# Substitutions in a nanobody designed against an Amycolatopsis GAF domain protein

The starting design was a 124-residue nanobody directed at a GAF domain-containing protein from Amycolatopsis. All structures and binding effects are predictions, not measurements, and may be mistaken.

Target sequence: MELPEPTTTASPLLDDVTGALESLTAVLRQEDDFRILLRHVCLEVRRAIPGVAEASITLVRADEPHTASATAAVVSELDGDQYRLGDGPCLEAVRSGKIVRTSVTDAAERWPAFASGAMEAGFGSFLAAPLVADEEYTGAVNCYGRQDDGFEEIEAQLLELYTTAVEAVFRVYHRYVEARETADHLRTALTSRAVIDQAKGMLMAIRRIGADDAFAVLVEQSQRENVKLREIAERFVERVVSSGVV

Starting nanobody: QVQLVESGGGSVQAGGSLRLSCAASGSISNIQGMAWFRQAPGKGREGVAVILSDTYYADAVKGRFTISQDNAKNTLYLQMNSLKPEDTAMYYCAAGYFKINVRGNIPGDFAKYWGQGTQVTVSS

The predicted pose of the binder on its target:
Amino acid sequence: MELPEPTTTASPLLDDVTGALESLTAVLRQEDDFRILLRHVCLEVRRAIPGVAEASITLVRADEPHTASATAAVVSELDGDQYRLGDGPCLEAVRSGKIVRTSVTDAAERWPAFASGAMEAGFGSFLAAPLVADEEYTGAVNCYGRQDDGFEEIEAQLLELYTTAVEAVFRVYHRYVEARETADHLRTALTSRAVIDQAKGMLMAIRRIGADDAFAVLVEQSQRENVKLREIAERFVERVVSSGVV
Amino acid sequence: QVQLVESGGGSVQAGGSLRLSCAASGSISNIQGMAWFRQAPGKGREGVAVILSDTYYADAVKGRFTISQDNAKNTLYLQMNSLKPEDTAMYYCAAGYFKINVRGNIPGDFAKYWGQGTQVTVSS
């Protein structure tokens, strides 16, 4: 069981956040599973930001918010209550683009249902920072604290510093995934081209026709059978090879 | 393809007013809001005003500038009153994702679309 980090000086606070940034970079280099990255962000926020008892990440796609990661089931449930109501301090952070910092008592004026649930769960304070990386990775990092005065301006500034780096990491991750998908599509296309070229070459030799005519034969058969051109080519090559033709 | 085209810039005496317009064309999708930025000679681009769920203004223009939007015309406006020489800059329309820093700055890093800009010059 981990103990809360002390909050007494600025130098140790900066060291903790710096350590969280270094850990985030290391996870990115080792992991290509986005869920593991999000889990790591939640754990590091809880460790590095003073007064955070539990943390979660809200992601929004097509105006549909959901909790993508959480350090405890209870905060995932509190987040979900906000989504069902369409209102709450997490959604306010997402929509306003501003950090939301509030005691749970003060939150009762604007968000009475959220405040009631948070009090029942033993939380006294809430801090959320918006995430803005690109069209797929928008949302907020949510922090729940036990004390009414658990989050002050310094904690908001530390969270903003960390979330700025998290946004940069999300952009790199997204570009990496796009590049890998492009490479996979290219690999598939090159493999298909290779077997189609083999089939064309065999057809050219067997039927004494030009390359364009050989391609047209394969395309016509693909259309007639409603089968991908690559599969037609693969079957032809296999048939030629298995028939003993050298 | 989205295009943003600014208009309404010009020269004005200190204390005067100008109204900037930004016409958006094309299919705008996956944006959170719209904003105005400005860049003075020799300085970095800075956020002036943004419309998200509500409006927000940089301290330097608060109370003098008003951002507004006509959704039917896909047009963003910036009404600039009580202009000062330090308001002299190239003004840019932007659309995309925005946030407001704890210190009140509006970063442009997440803007998806930018206009070409319109010059505003305020003489003393």
């Amino acid at each position: 069981m981990e103990l809360p980090e002390p909050t007494t000086t600025a130098s140790p606070l900066l060291d903790d956040v710096t350590g969280a940034l270094e850990s985030l970079t290391a996870v990115l280099r080792q992991e290509d599973d986005f869920r593991i990255l999000l889990r790591h962000v939640c754990l590091e926020v809880r460790r590095a930001i003073p007064g955070v008892a539990e943390a979660s990440i809200t992601l929004v796609r097509a105006d549909e918010p959901h909790t993508a990661s959480a350090t405890a089931a209870v905060v995932s449930e509190l987040d979900g209550d906000q989504y069902r109501l369409g209102d709450g301090p997490c959604l306010e952070a997402v929509r306003s683009g501003k950090i939301v910092r509030t005691s749970v008592t003060d939150a009762a004026e604007r968000w009475p249902a959220f405040a009631s649930g948070a009090m029942e769960a033993g939380f006294g304070s809430f801090l959320a920072a918006p995430l803005v990386a690109d069209e797929e990775y928008t949302g907020a990092v949510n922090c729940y604290g036990r004390q009414d005065d658990g989050f002050e301006e310094i904690e908001a500034q530390l969270l903003e510093l960390y979330t700025t780096a998290v946004e940069a990491v999300f952009r790199v991750y997204h570009r990496y995934v796009e590049a890998r998908e492009t490479a996979d599509h290219l690999r598939t296309a090159l493999t298909s081209r290779a077997v189609i070229d083999q089939a064309k070459g065999m057809l050219m030799a067997i039927r004494r026709i030009g390359a364009d005519d050989a391609f047209a034969v394969l395309v016509e058969q693909s259309q007639r059978e409603n089968v991908k051109l690559r599969e037609i080519a693969e079957r032809f090559v296999e048939r030629v090879v298995s028939s003993g033709v050298v | 393809q989205v295009q943003l085209v600014e208009s309404g810039g010009g020269s004005v005496q200190a204390g005067g007013s100008l109204r900037l317009s930004c016409a958006a064309s094309g299919s705008i999708s996956n944006i959170q809001g719209m904003a105005w930025f400005r860049q003075a000679p020799g300085k970095g681009r800075e956020g002036v005003a943004v419309i998200l769920s509500d409006t927000y203004y940089a301290d330097a223009v608060k109370g003098r500038f008003t951002i507004s939007q006509d959704n039917a015309k896909n047009t963003l406006y910036l009404q600039m009153n009580s202009l000062k020489p330090e308001d002299t800059a190239m003004y840019y329309c932007a659309a995309g994702y925005f946030k407001i820093n704890v210190r009140g700055n509006i970063p442009g890093d997440f803007a998806k679309y930018w206009g070409q800009g319109t010059q505003v010059t305020v003489s003393s």

Numbering is sequential along each chain and follows no antibody scheme. CDR3 supplied most of the interface. Its K99 formed a salt bridge with target E167, I100 paired its backbone with target G97, and V102 lay against target I99, A156 and E160. Binder Y97 and F110 both met target V132. From CDR2, S53 hydrogen-bonded to the backbone of target R95 and Y56 rested on target K98, while Q32 in CDR1 bonded to the backbone of target V94.

Each candidate was made from, and compared with, the best design so far, called the template.

## F110->Y

Assessed against the target, F110->Y gave a predicted gain in affinity. The phenylalanine had rested on target V132, A133, E167 and R171. Tyrosine kept the contacts with V132 and E167 and added a hydrogen bond to the latter, suggesting that a polar group suited this partly charged patch. The candidate became the template.

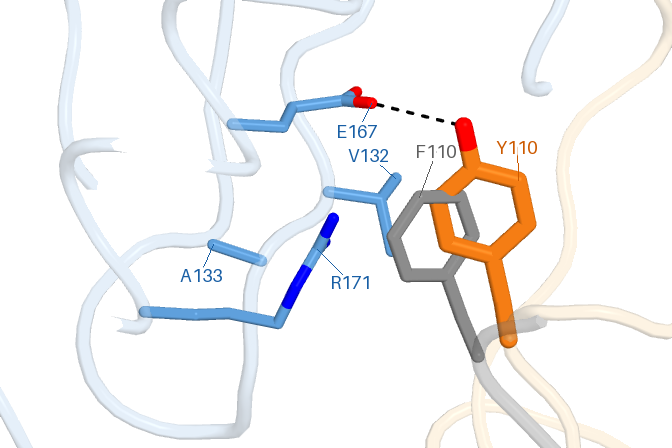
F110->Y, with the old side chain gray, the new one orange, and target V132, A133, E167 and R171 blue. Each close-up shows one of several predicted models, with close polar atoms joined by dashes; the text counts only contacts that most of the models share.

## N30->G and I100->P

With N30->G and I100->P in place, the nanobody was predicted to bind far worse. Binder N30 had touched target E135, and I100 had paired with the backbone of target G97 while leaning on K98. The candidate could not be placed reliably. Proline lacks an amide hydrogen and restricts the backbone, so it may have broken that pairing, although the glycine could also have contributed.

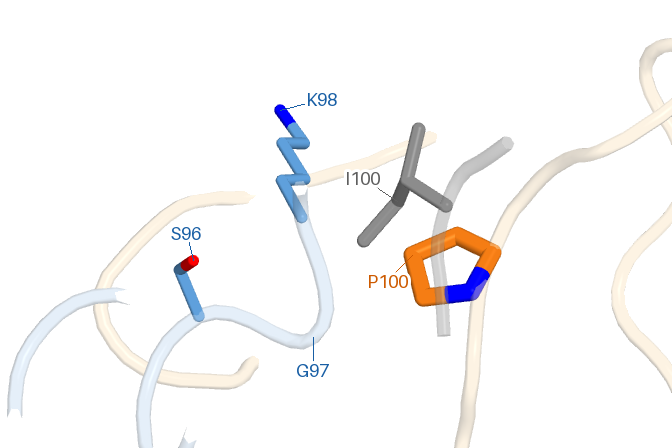
I100->P beside target S96, G97 and K98.

## Q32->F and V102->N

All told, the candidate with Q32->F and V102->N was expected to bind much more weakly. In the template, Q32 only grazed target V94 and T138, whereas V102 sat among target I99, A156, Q157 and E160. No dependable binding geometry emerged. An amide may be poorly suited to that partly nonpolar site, but its effect was not separated from that of the new CDR1 ring.

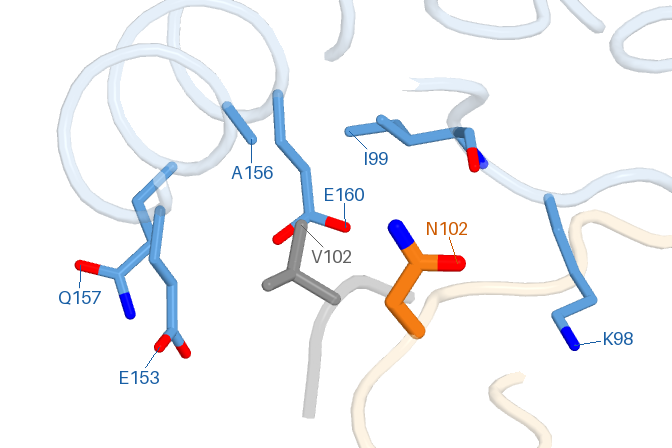
V102->N laid onto the template's pose, near target I99, A156, Q157 and E160.

## T55->P and V102->L

Together, T55->P and V102->L made for a better predicted binder. Position 55 in CDR2 had no lasting target contact before or after. Leucine kept valine's neighbors and its backbone hydrogen bond to target E160, while binder S53 lost a hydrogen bond to target R95. The contacts did not explain the gain, though leucine may have filled its site more fully or proline may have stiffened CDR2. Both were carried forward.

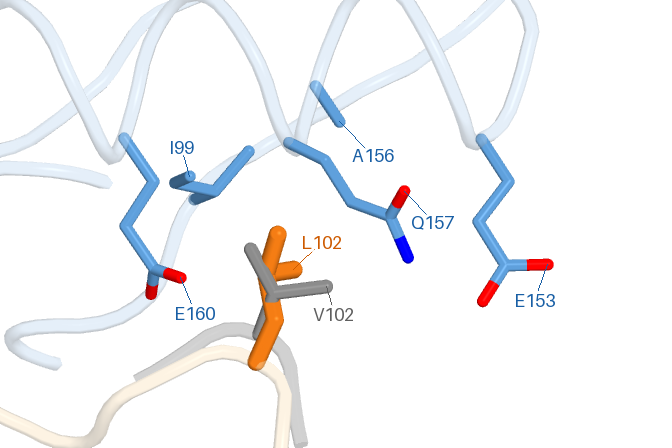
V102->L among target I99, A156, Q157 and E160.

## L102->V and Y110->F

Predicted binding was impaired by L102->V with Y110->F, which restored two starting residues. Valine touched the same target residues as leucine, and binder S53 regained its bond to target R95. Phenylalanine, however, lay only against target R171, giving up V132 and E167. The result was consistent with a benefit from leucine, tyrosine or both, and the template kept them.

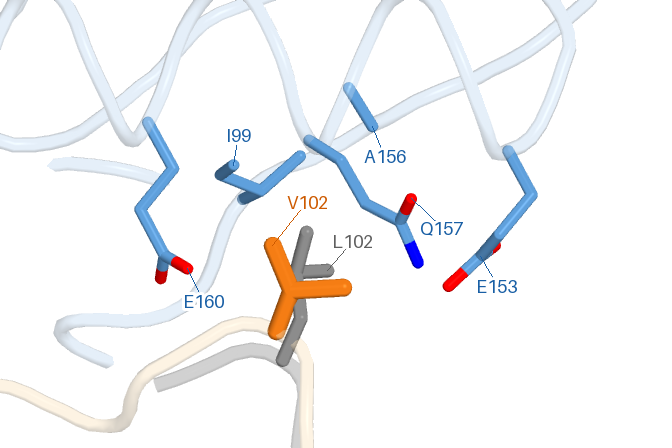
L102->V among target I99, A156, Q157 and E160.

## L102->A and K112->A

The candidate carrying L102->A and K112->A was modelled as a far looser binder than the template. Alanine at 102 retained the backbone bond to target E160 but no longer reached target I99 or A156. Alanine at 112, also in CDR3, removed a salt bridge to target E135. Lost nonpolar packing, lost charge pairing or both could account for the drop.

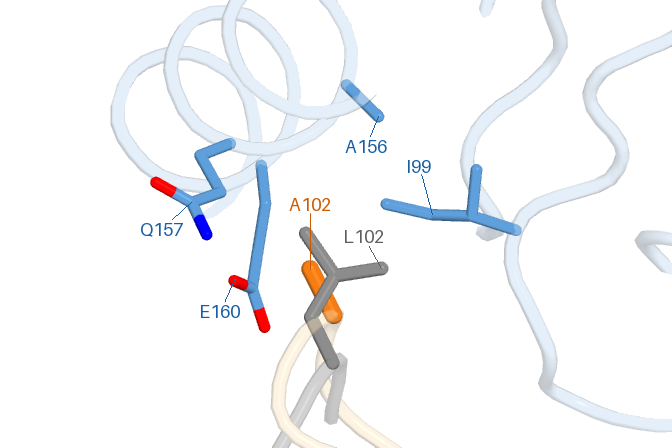
L102->A with target I99, A156, Q157 and E160.

## Y97->F and Y110->F

Combining Y97->F with Y110->F gave essentially no change in computed affinity. Removing the hydroxyls cost position 97 its hydrogen bond to the backbone of target E135, and position 110 its bond to target E167. Both rings kept their packing, and F110 also reached target R171. Those bonds therefore seemed dispensable in this combination, although opposing effects could have cancelled. The template was retained.

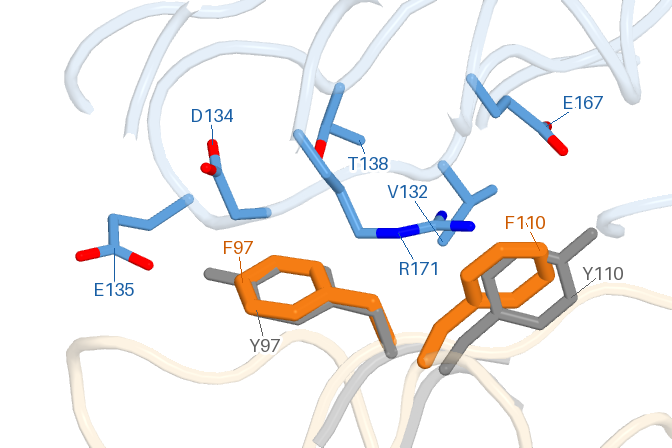
Y97->F and Y110->F near target V132, D134, E135, E167 and R171.

## K99->G and K112->N

With K99->G and K112->N, the nanobody was expected to bind much worse. Binder K99 had stretched across target G97, P130 and V132 to pair with E167, and K112 had paired with target E135. Without these lysines, no reliable complex was obtained. The acidic surface plausibly favored positive partners, and glycine may also have made CDR3 too flexible.

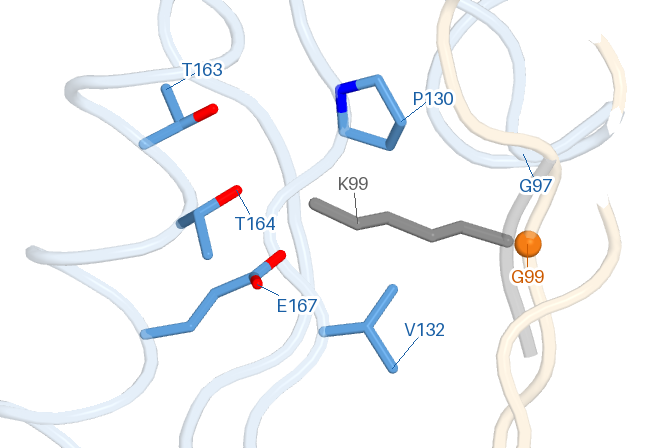
K99->G laid onto the template's pose, near target G97, P130, V132 and E167.

## L102->Y and Y110->I

Overall, the L102->Y and Y110->I candidate was predicted to bind far more weakly. The larger side chain at 102 reached target E153 and hydrogen-bonded to target R101. Isoleucine at 110 lost target V132 and E167 and merely brushed R171. That loss may have outweighed the added contacts, or tyrosine may itself have fitted poorly.

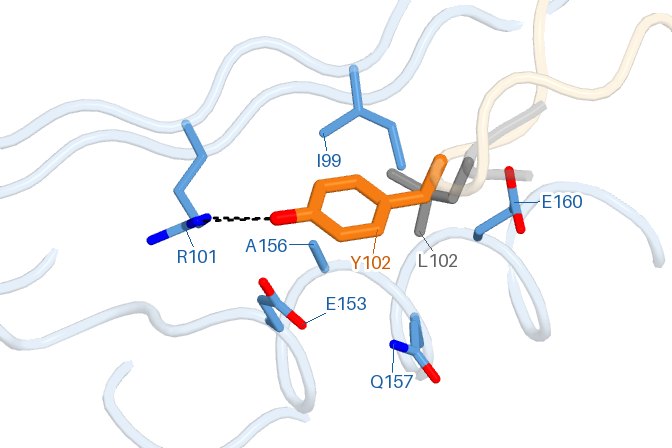
L102->Y with target I99, R101, E153, A156, Q157 and E160.

## K99->Y and I100->L

K99->Y with I100->L made for a much worse binder in the predictions. Tyrosine could not reproduce the lysine's salt bridge to target E167, and leucine altered the branching of the residue that had lain against target K98. The candidate's placement was uncertain. As before, replacing binder K99 accompanied a large loss, but a second substitution prevented firm attribution.

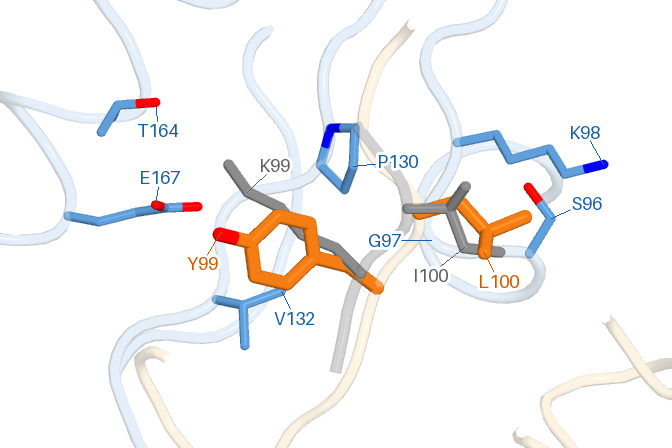
K99->Y and I100->L laid onto the template's pose, near target G97, K98, P130 and E167.

## A111->V

Modelled binding was about unchanged by A111->V. Neither side chain at this CDR3 position held a consistent contact with the target, which probably explains the tolerance. Binder N30 gained a contact with target E135 without evident benefit, and the substitution was not kept.

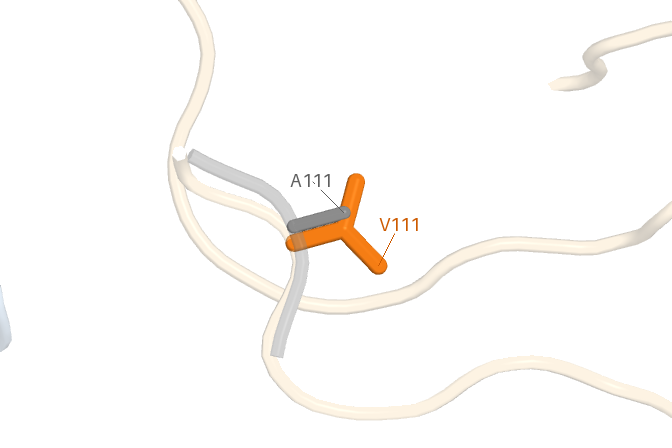
A111->V, with no target residue close enough to be drawn.

## L52->F and F98->W

The candidate with L52->F and F98->W was predicted to bind more loosely than the template. In CDR2, phenylalanine settled against target R95 and S96, which leucine had only skimmed, but neighboring binder S53 lost its backbone pairing and packing with R95. Tryptophan in CDR3 remained marginal to the interface. Added bulk at either position may have displaced CDR2.

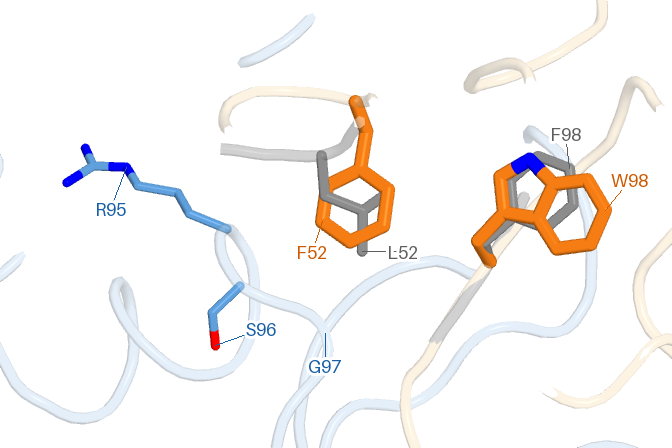
L52->F and F98->W with target R95, S96 and G97.

## I100->Y and Y110->R

I100->Y with Y110->R produced a large loss in predicted affinity. Tyrosine preserved isoleucine's contacts with target G97 and K98. Arginine formed a salt bridge with target E167 and bonded to the backbone of target V132, but also brought its positive charge close to target R171. Repulsion may have offset the new bonds, although a cost from the ring at 100 was not excluded.

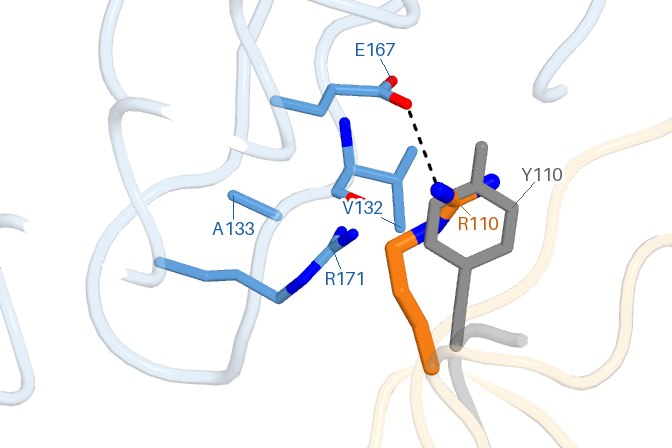
Y110->R beside target V132, A133, E167 and R171.

## Y97->G and Y110->N

With Y97->G and Y110->N in place, the nanobody was predicted to bind better. Glycine gave up most of the ring's contact with target V132, D134 and E135. CDR1 gained contacts with the same loop: binder N30 met target E136, while I31 lay against target E135 and Q32 paired with its backbone. Asparagine at 110 stayed on target V132 and hydrogen-bonded to both E167 and R171.

Removing the ring plausibly made room for CDR1, while a neutral amide, able to donate and accept hydrogen bonds, may have suited the opposite charges. Neither substitution was tested alone, and both entered the template.

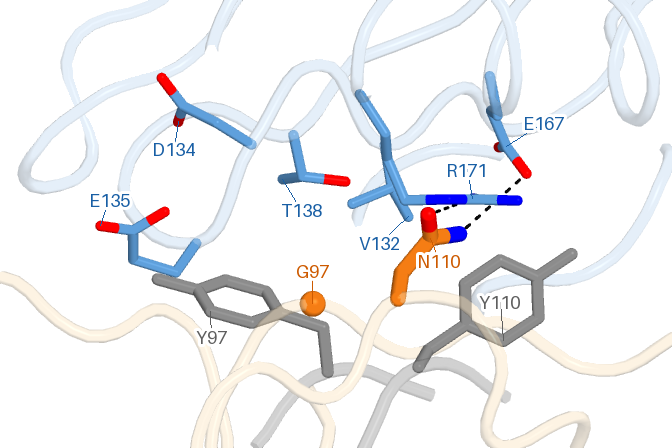
Y97->G and Y110->N near target V132, D134, E135, E167 and R171.

## L102->A

Taken alone, L102->A was computed to weaken binding. The backbone bond to target E160 survived, but packing against target I99, A156, Q157 and E160 disappeared. This isolated the contribution of the leucine side chain, which probably lay in filling the space between the target's loop and helix. Leucine was retained.

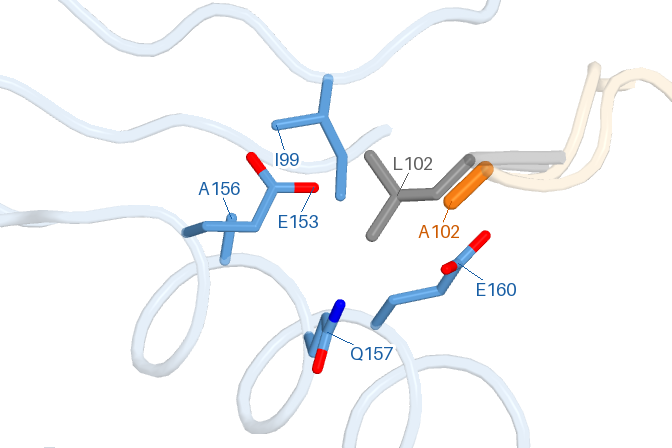
L102->A with target I99, E153, A156, Q157 and E160.

## F98->W

Against this target, F98->W made for a far worse predicted binder. Neither ring made more than glancing contact, yet CDR1 lost its recently gained interactions with target E135 and E136. Binder N30 and Q32 bonded instead to the backbones of target A62 and V94, respectively. The larger ring seemed to act indirectly, by rearranging the binder's loops, and was not kept.

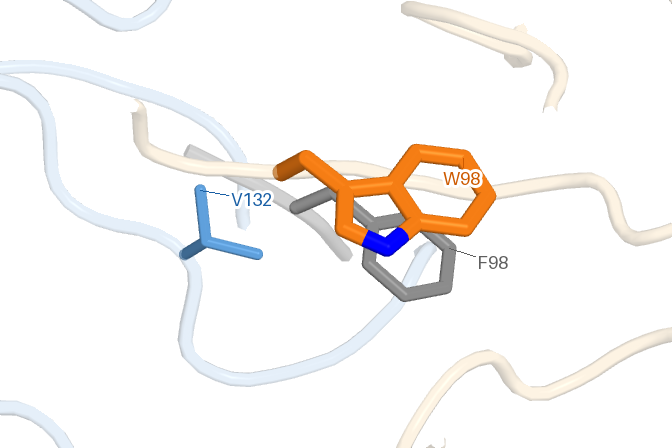
F98->W beside target V132.

## The final design and what the target favors

The best design was the candidate that introduced Y97->G and Y110->N. Relative to the start, it carried T55->P, Y97->G, V102->L and F110->N, and it was predicted to bind far better, with a confidently modelled interface.

Final nanobody: QVQLVESGGGSVQAGGSLRLSCAASGSISNIQGMAWFRQAPGKGREGVAVILSDPYYADAVKGRFTISQDNAKNTLYLQMNSLKPEDTAMYYCAAGGFKINLRGNIPGDNAKYWGQGTQVTVSS

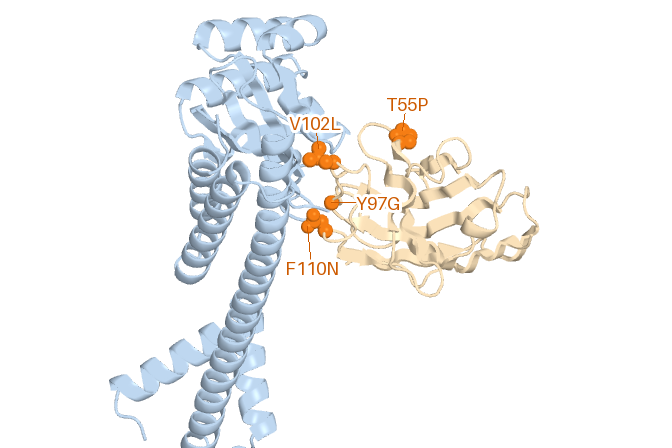
The final complex, with the target pale blue, the binder pale orange and side chains that differ from the start as orange spheres.

The predictions favored an interface carried by CDR3. At binder position 102, they preferred a medium-sized nonpolar side chain, leucine, against target I99 and A156. At 110, both gains involved a neutral hydrogen-bonding residue facing target E167, with asparagine also engaging R171. The best design kept lysine at 99 for target E167 and at 112 for target E135 and E178, although neither lysine was tested alone.

Backbone pairing completed the interface, joining binder I100 to target G97, S53 to target R95, and Q32 to target E135. The last appeared when glycine at binder position 97 accompanied asparagine at 110.

The predictions argued most directly against alanine at binder position 102 and tryptophan at 98. Paired substitutions also cautioned against removing the lysines, placing proline at 100, asparagine or tyrosine at 102, or arginine or isoleucine at 110. Added contacts did not reliably improve predicted binding, and a side chain with almost none could still decide how the loops met the target.